# Designing a minibinder for a tRNA modification protein

The target is a tRNA modification protein from Halapricum desulfuricans.

Target sequence: MTEAASEMDLDTLARVVTYQFGPDGAALFDDPDLEITRSTSGRPRQIIAPDGRLVTYSTTGRFTLGLAGGRRLHESLPHPDYRIVVGDESEPFVRDGKNVFAKFVREVDPNVRPGDEVLVTHHRGDLLAVGRAELPAGDMLDFETGMAVAVRDGAED

Starting minibinder: RKLSDYEIIVIDEDGNETKLSKEQIEEIDFDEEIEFDGRRYEIYVMEKDGDIITIYVRDLEYSEEER

The predicted pose of the binder on its target:
């Protein structure tokens, strides 16, 4: 069940998001109406805003992105941070939740590593999806083979 | 706008065109490889022109070792 986030929750969330996405990621939790679910041990599990799930706090100590969280990071993180860029040919597939393959990646944040939570964007800048990178940035561009992003949720236009 | 709202045309190396049905669009796992009509294909180029998406494929079941 959901409940309001405590001050201790907010402190934890701020530390994790800053570690994972840098200081600009703290904007994710800049909302007075956050609700959380908890694990059986009492740790925050899902962080939910009025517009949807922002993140899930995984057992690895990192966040996985919900689409609402992705939208907020898309606004707060400067290009090219955590972005994987595709073109017109990919957009309908990605918005439908299909994965991104390396051969269709046009640009990528060079610091992306496998396991990172990423934003899939259109070359004009629109957010298309959130998901997990499956390849390091160099492999996406250099080898043009394999799955670049396991898409979790696509953004309908 | 849903993917099934687009017209999706698959073109093989021989130039044969297949217009995917709405049902196929919803069922096909659009990966580096796709499968439809019992055959596996590799996608090597995709193009979009408005509401028409054209996917160029190589037939993975069509090996030079098989005649």

All structures and binding effects described here are computed predictions, and none has been measured.

## The binder's loops and the target's F101

The first candidate carries Y6H and E32K. Judged against the starting design, its predicted hold on the target is looser. Originally, the binder's Y6 rests on the target's P92, while E32 lies against the target's F101 and G146 and hydrogen bonds to the G146 backbone. The candidate has no reliable modelled pose. A smaller ring at 6 or a reversed charge at 32 could be responsible, and the starting sequence remains the working design.

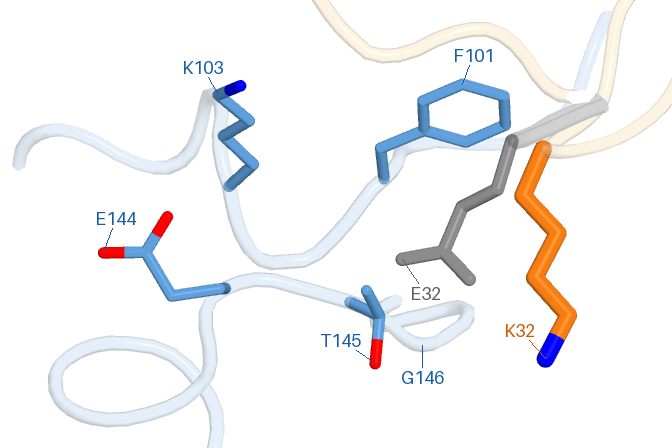
E32K is shown near the target's F101, K103 and G146, with the old side chain gray, the new one orange and target residues blue. Throughout, dashed lines are the polar contacts of just the one model drawn; a bond that most other predictions lack is treated as absent in the text.

D29S and E65L, placed together in the working design, appear inconsequential for predicted binding. Neither the loop position 29 nor the helix position 65 keeps a steady contact with the target, before or after. Elsewhere, the binder's I8 settles on the target's F93, and its F30 replaces D31 against the target's F101. These shifts bring no net advantage, and neither mutation is kept.

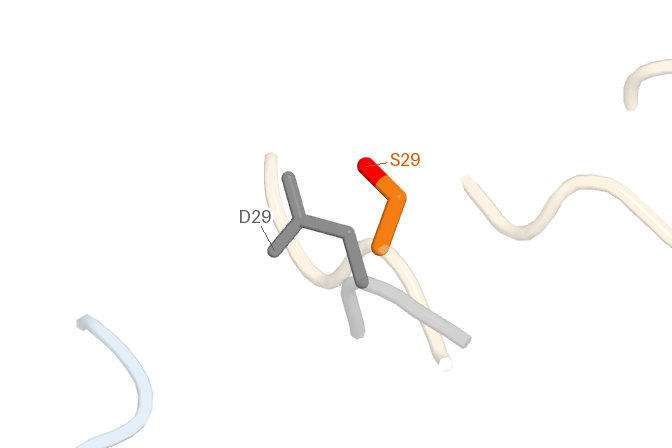
The close-up shows D29S, with no target residue near enough to be drawn.

In the candidate with E32K and E47Q, predicted recognition of the target is poorer, and no dependable pose emerges. The binder's E47, on strand 4, only grazes the target's E89, whereas E32 has both packing and a hydrogen bond to lose. Suspicion falls on E32K, shared with the first candidate, although it has not been tried alone. The working design stands.

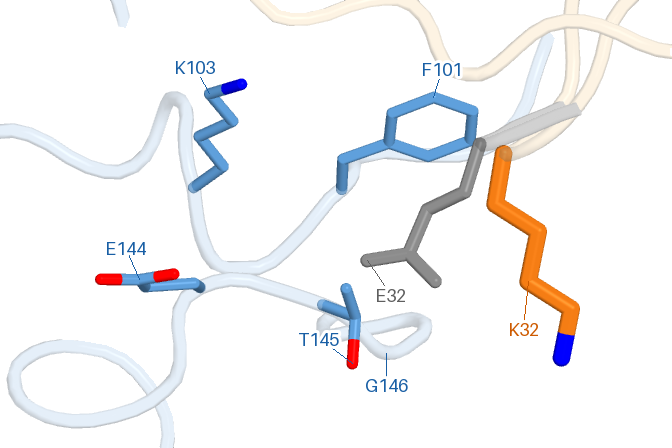
E32K is shown with the target's F101, K103, E144, T145 and G146.

## Around the target's K98 and F93

The next candidate pairs I28N with D29S. Compared with the working design, its predicted hold is much firmer. The binder's I28 only brushed the target's K98, but N28 makes a backbone hydrogen bond to it, and S29 now touches it lightly. The binder's D31 also gains a hydrogen bond to the target's N99. In exchange, the target's K103 loses its salt bridge with the binder's E42 and its backbone hydrogen bond with I43.

Asparagine tolerates backbone shapes that β-branched isoleucine resists, so the loop may fit more easily against the target. The earlier neutral result with D29S points toward I28N, but the two could act together. Both enter the working design.

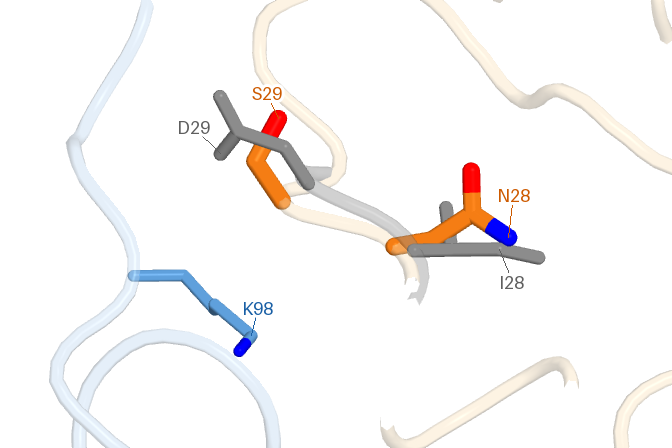
I28N and D29S are shown beside the target's K98.

Together, L3M, I8G and S29E appear strongly unfavorable to predicted binding and are discarded. In the working design, the binder's L3 sits against the target's P92, F93 and D96, while I8 grazes F93 and S29 grazes K98. The candidate cannot be placed with confidence. Glycine may destabilize strand 1 at position 8, and methionine may fit differently from leucine, but the three effects cannot be separated.

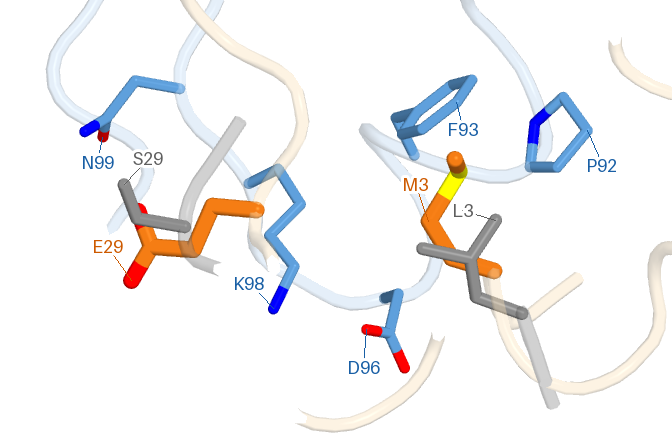
L3M and S29E are shown near the target's P92, F93, D96, K98 and N99, with the candidate laid onto the earlier design's pose.

With I34V, predicted recognition of the target is intact. This strand 3 residue has no lasting target contact as either isoleucine or valine. Both are β-branched and suit a strand, which probably explains why losing one carbon matters so little. The working design keeps I34.

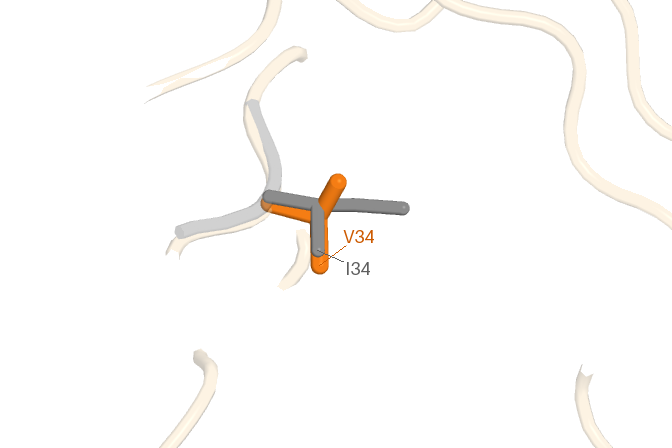
The close-up shows I34V, with no target residue within drawing range.

## The loop contacts at G146 and P92

The next candidate has only E32G. Against the working design, its predicted hold is far looser, and its pose is uncertain. By now, the binder's E32 lies against the target's F101 and T145, still hydrogen bonded to the G146 backbone. Glutamate offers both a short hydrocarbon stretch for packing and a carboxylate that can accept hydrogen bonds. Glycine offers neither and makes the loop more flexible. Here the loss belongs to position 32 alone, and E32 stays.

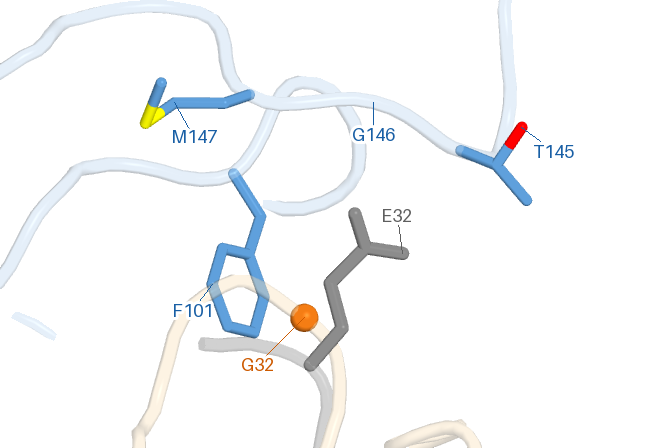
E32G is shown with the target's F101, T145, G146 and M147.

L3F and F30H, introduced together, are predicted to be highly unfavorable to binding. Both alter binder residues that cover the target's F93: L3 also reaches P92 and D96, and F30 also reaches K98. The candidate finds no convincing pose and is dropped. Phenylalanine may be too bulky at 3, or histidine too polar at 30, and this pairing cannot distinguish the explanations.

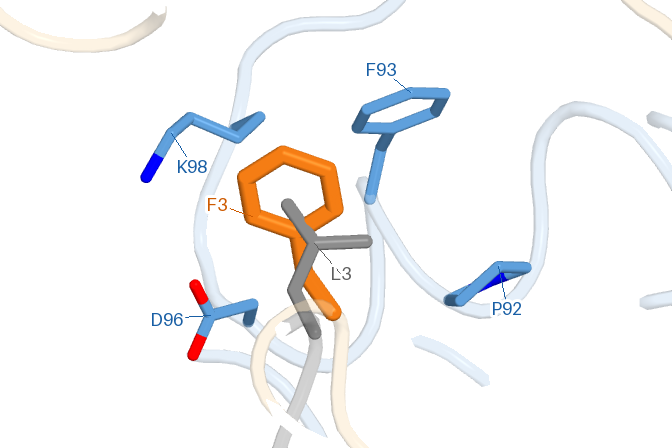
L3F is shown with the target's P92, F93, D96 and K98.

In the candidate with Y6W and E32S, predicted recognition is much poorer, again without a trustworthy pose. Tryptophan enlarges the ring that rested on the target's P92. Serine can form hydrogen bonds, but it is probably too short to span F101, T145 and G146 as glutamate does. Because a mutation at 32 could explain the whole loss, little can be concluded about Y6W. Neither is retained.

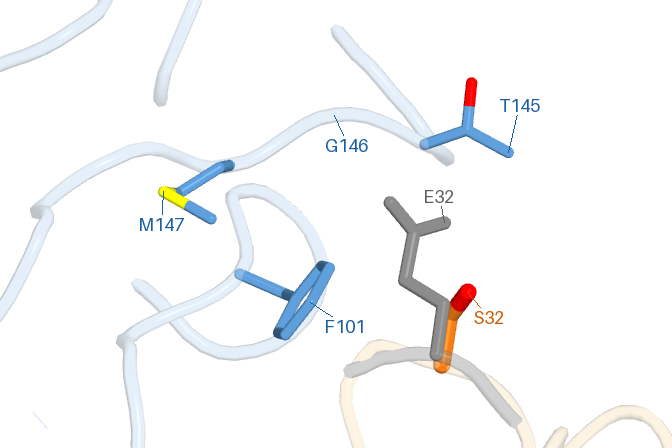
E32S is shown with the target's F101, T145, G146 and M147.

The candidate combining S29Y and E47R has a far looser predicted hold than the working design and is set aside. The binder's S29 and E47 only skim the target's K98 and E89, respectively, and the candidate has no reliable pose to inspect. Those light contacts do not explain so large a loss, although a bulky tyrosine might disturb the loop next to N28.

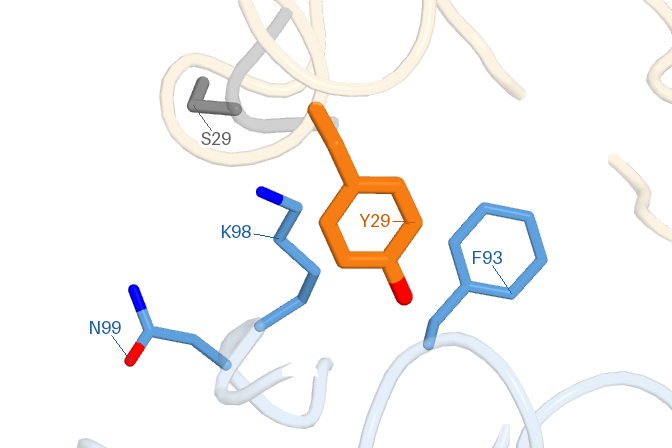
S29Y is shown near the target's F93, K98 and N99, with the candidate laid onto the earlier design's pose.

## Strand 4 and the loop at position 32

E42R, placed alone in the working design, appears favorable to predicted binding. The binder's E42, on strand 4, no longer has a steady partner, and the longer arginine just reaches the target's T145. Such a light touch hardly accounts for the gain. A positive charge may suit a target surface that includes E144, though no salt bridge is seen. R42 is carried forward.

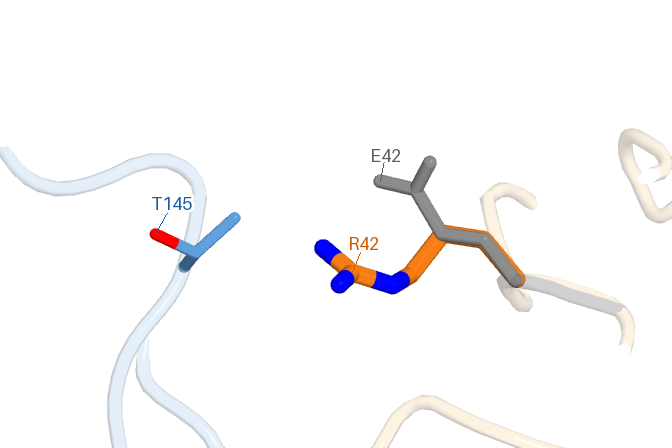
E42R is shown beside the target's T145.

With E32G and Y56R, predicted recognition is far poorer. Position 56, on strand 5, stays clear of the target with either residue. The binder's G32 keeps only a faint contact with the target's F101 and loses T145 and the hydrogen bond to G146. Its neighbor D31 also stops packing on F101, and the binder's Y44 loses the backbone hydrogen bond it had been making to the target's K103. A new backbone hydrogen bond from the binder's E26 to the target's K98 evidently does not compensate. The working design is unchanged.

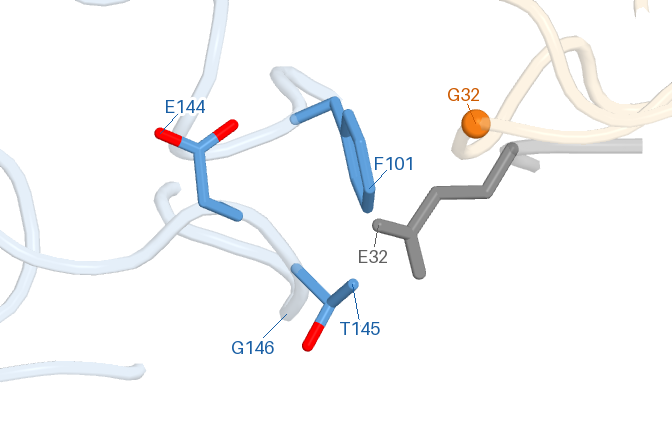
E32G is shown with the target's F101, E144, T145 and G146.

The next candidate brings together E17K, Y44L and E47K. Judged against the working design, its predicted hold is firmer. Position 17, on strand 2, remains away from the target. The binder's L44 preserves the backbone hydrogen bond to the target's K103, an interaction that needs no aromatic ring, and K47 grazes the target's E89 just as E47 did.

The contacts therefore do not explain the gain. Replacing two glutamates with lysines may reduce repulsion from this acidic target, but no single mutation can take the credit. All three join the working design.

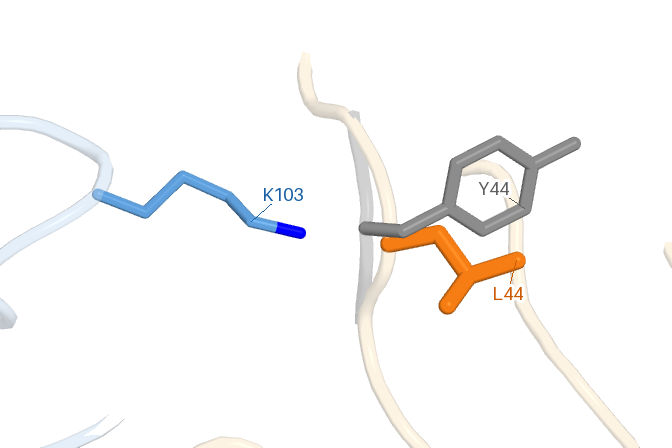
Y44L is shown beside the target's K103.

E32G, placed alone in this updated working design, is again predicted to be strongly unfavorable. The binder's G32 scarcely meets the target's F101, the contacts with T145 and G146 vanish, and D31 no longer packs on F101. The binder's L3 picks up a contact with the target's K98, to no apparent avail. The glutamate seems to steady its neighbor as well as making its own contacts, and it is retained.

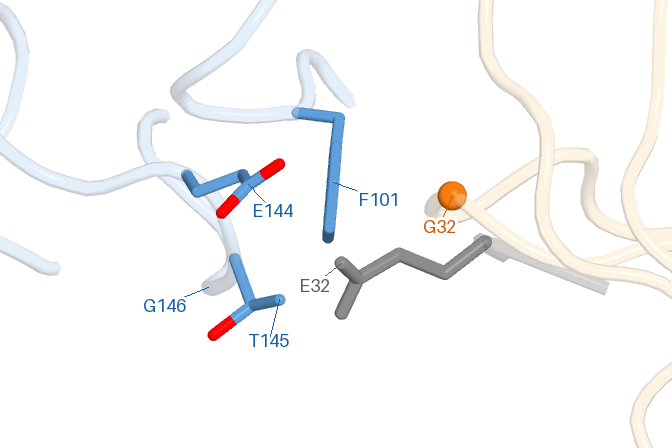
E32G is shown near the target's F101 and its E144, T145 and G146 loop.

In the K48Y candidate, predicted recognition is much poorer. At this strand 4 position, both lysine and tyrosine lie against the target's D88 and P92, so the contacts alone do not explain the result. Lysine plausibly offers a flexible chain for the proline and a positive charge near the aspartate, whereas tyrosine is rigid and neutral. The working design keeps K48.

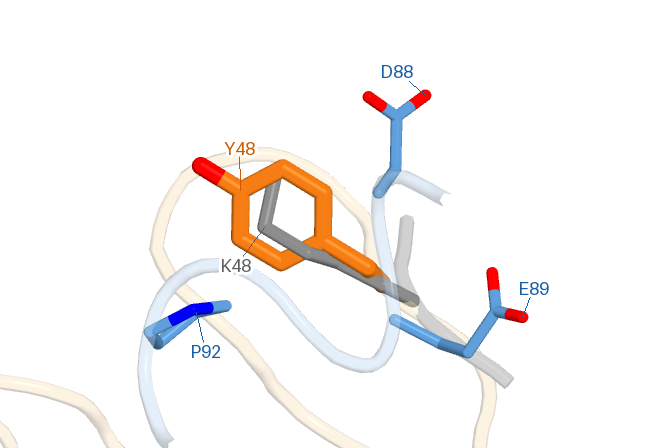
K48Y is shown with the target's D88, E89 and P92.

The candidate with I11V, E32G and D59E has a far looser predicted hold than the working design, with no credible pose, and is not adopted. The binder's I11 on strand 1 and D59 on strand 5 have no steady target contacts, and both replacements are conservative. E32G, which removes the side chain facing the target's F101, T145 and G146, is the likely cause, since it produces a large loss alone.

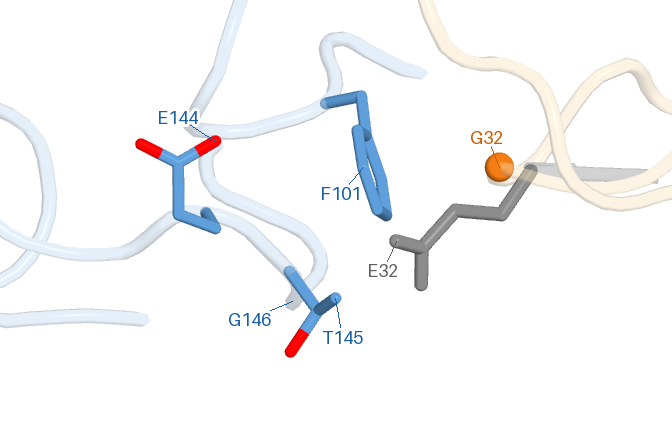
E32G is shown facing the target's F101, E144, T145 and G146.

L3R, S29V and E32K together appear highly unfavorable to predicted binding, and the pose is unresolved. Arginine puts a charge where the binder's L3 covered the target's P92 and F93, valine adds branching beside the target's K98, and lysine replaces the acid that faced G146. Any of these could contribute, and none is kept.

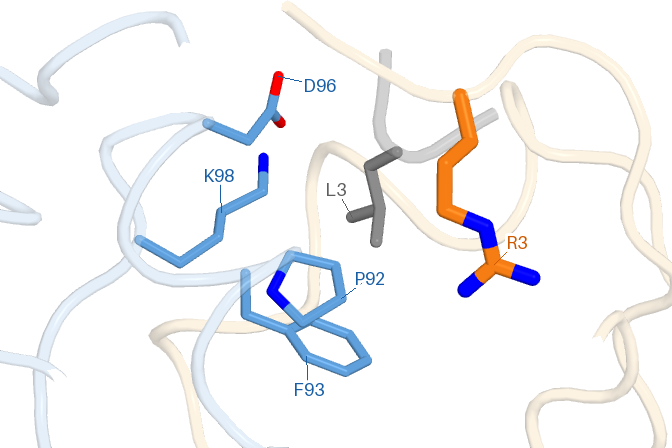
L3R is shown near the target's P92, F93, D96 and K98, with the candidate laid onto the earlier design's pose.

## What the target asks of a binder

The best design carries E17K, I28N, D29S, E42R, Y44L and E47K. It has a confidently modelled interface and is predicted to bind far better than the starting design.

Final minibinder: RKLSDYEIIVIDEDGNKTKLSKEQIEENSFDEEIEFDGRRYRILVMKKDGDIITIYVRDLEYSEEER

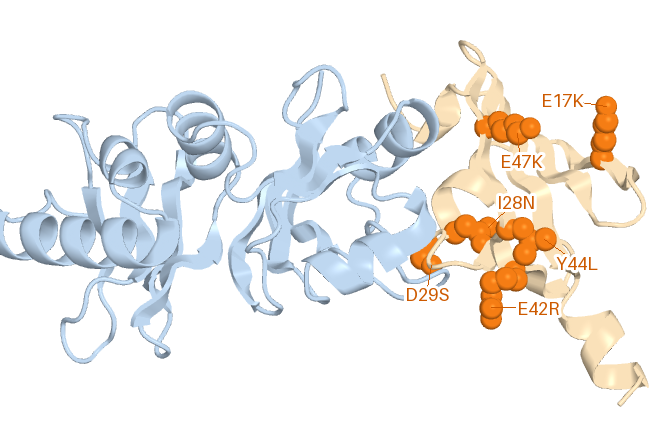
The final complex is shown with the target pale blue, the binder pale orange and the side chains that differ from the start as orange spheres.

The predictions favor nonpolar cover for the target's helical patch at P92 and F93, supplied by the binder's L3, Y6, I8, F30, M46 and I53. M46 also reaches the target's E89 and F104. These preferences rest mainly on the modelled contacts, since none of these positions was mutated alone.

Along the target's loops, the predictions favor the binder's N28 and S29 beside K98, D31 against N99 and F101, and a backbone hydrogen bond from position 44 to K103, which tyrosine and leucine both allow. The clearest requirement is glutamate at binder position 32, packing on the target's F101 and T145 and hydrogen bonding to G146. Every candidate with glycine, serine or lysine there is predicted to bind less well, although only glycine was tried alone.

Positive charge appears useful at particular binder positions: lysine at 48, arginine at 42 and, less certainly, lysines at 17 and 47. The predictions argue against extending that trend to position 32, removing the side chain there, or replacing K48 with tyrosine.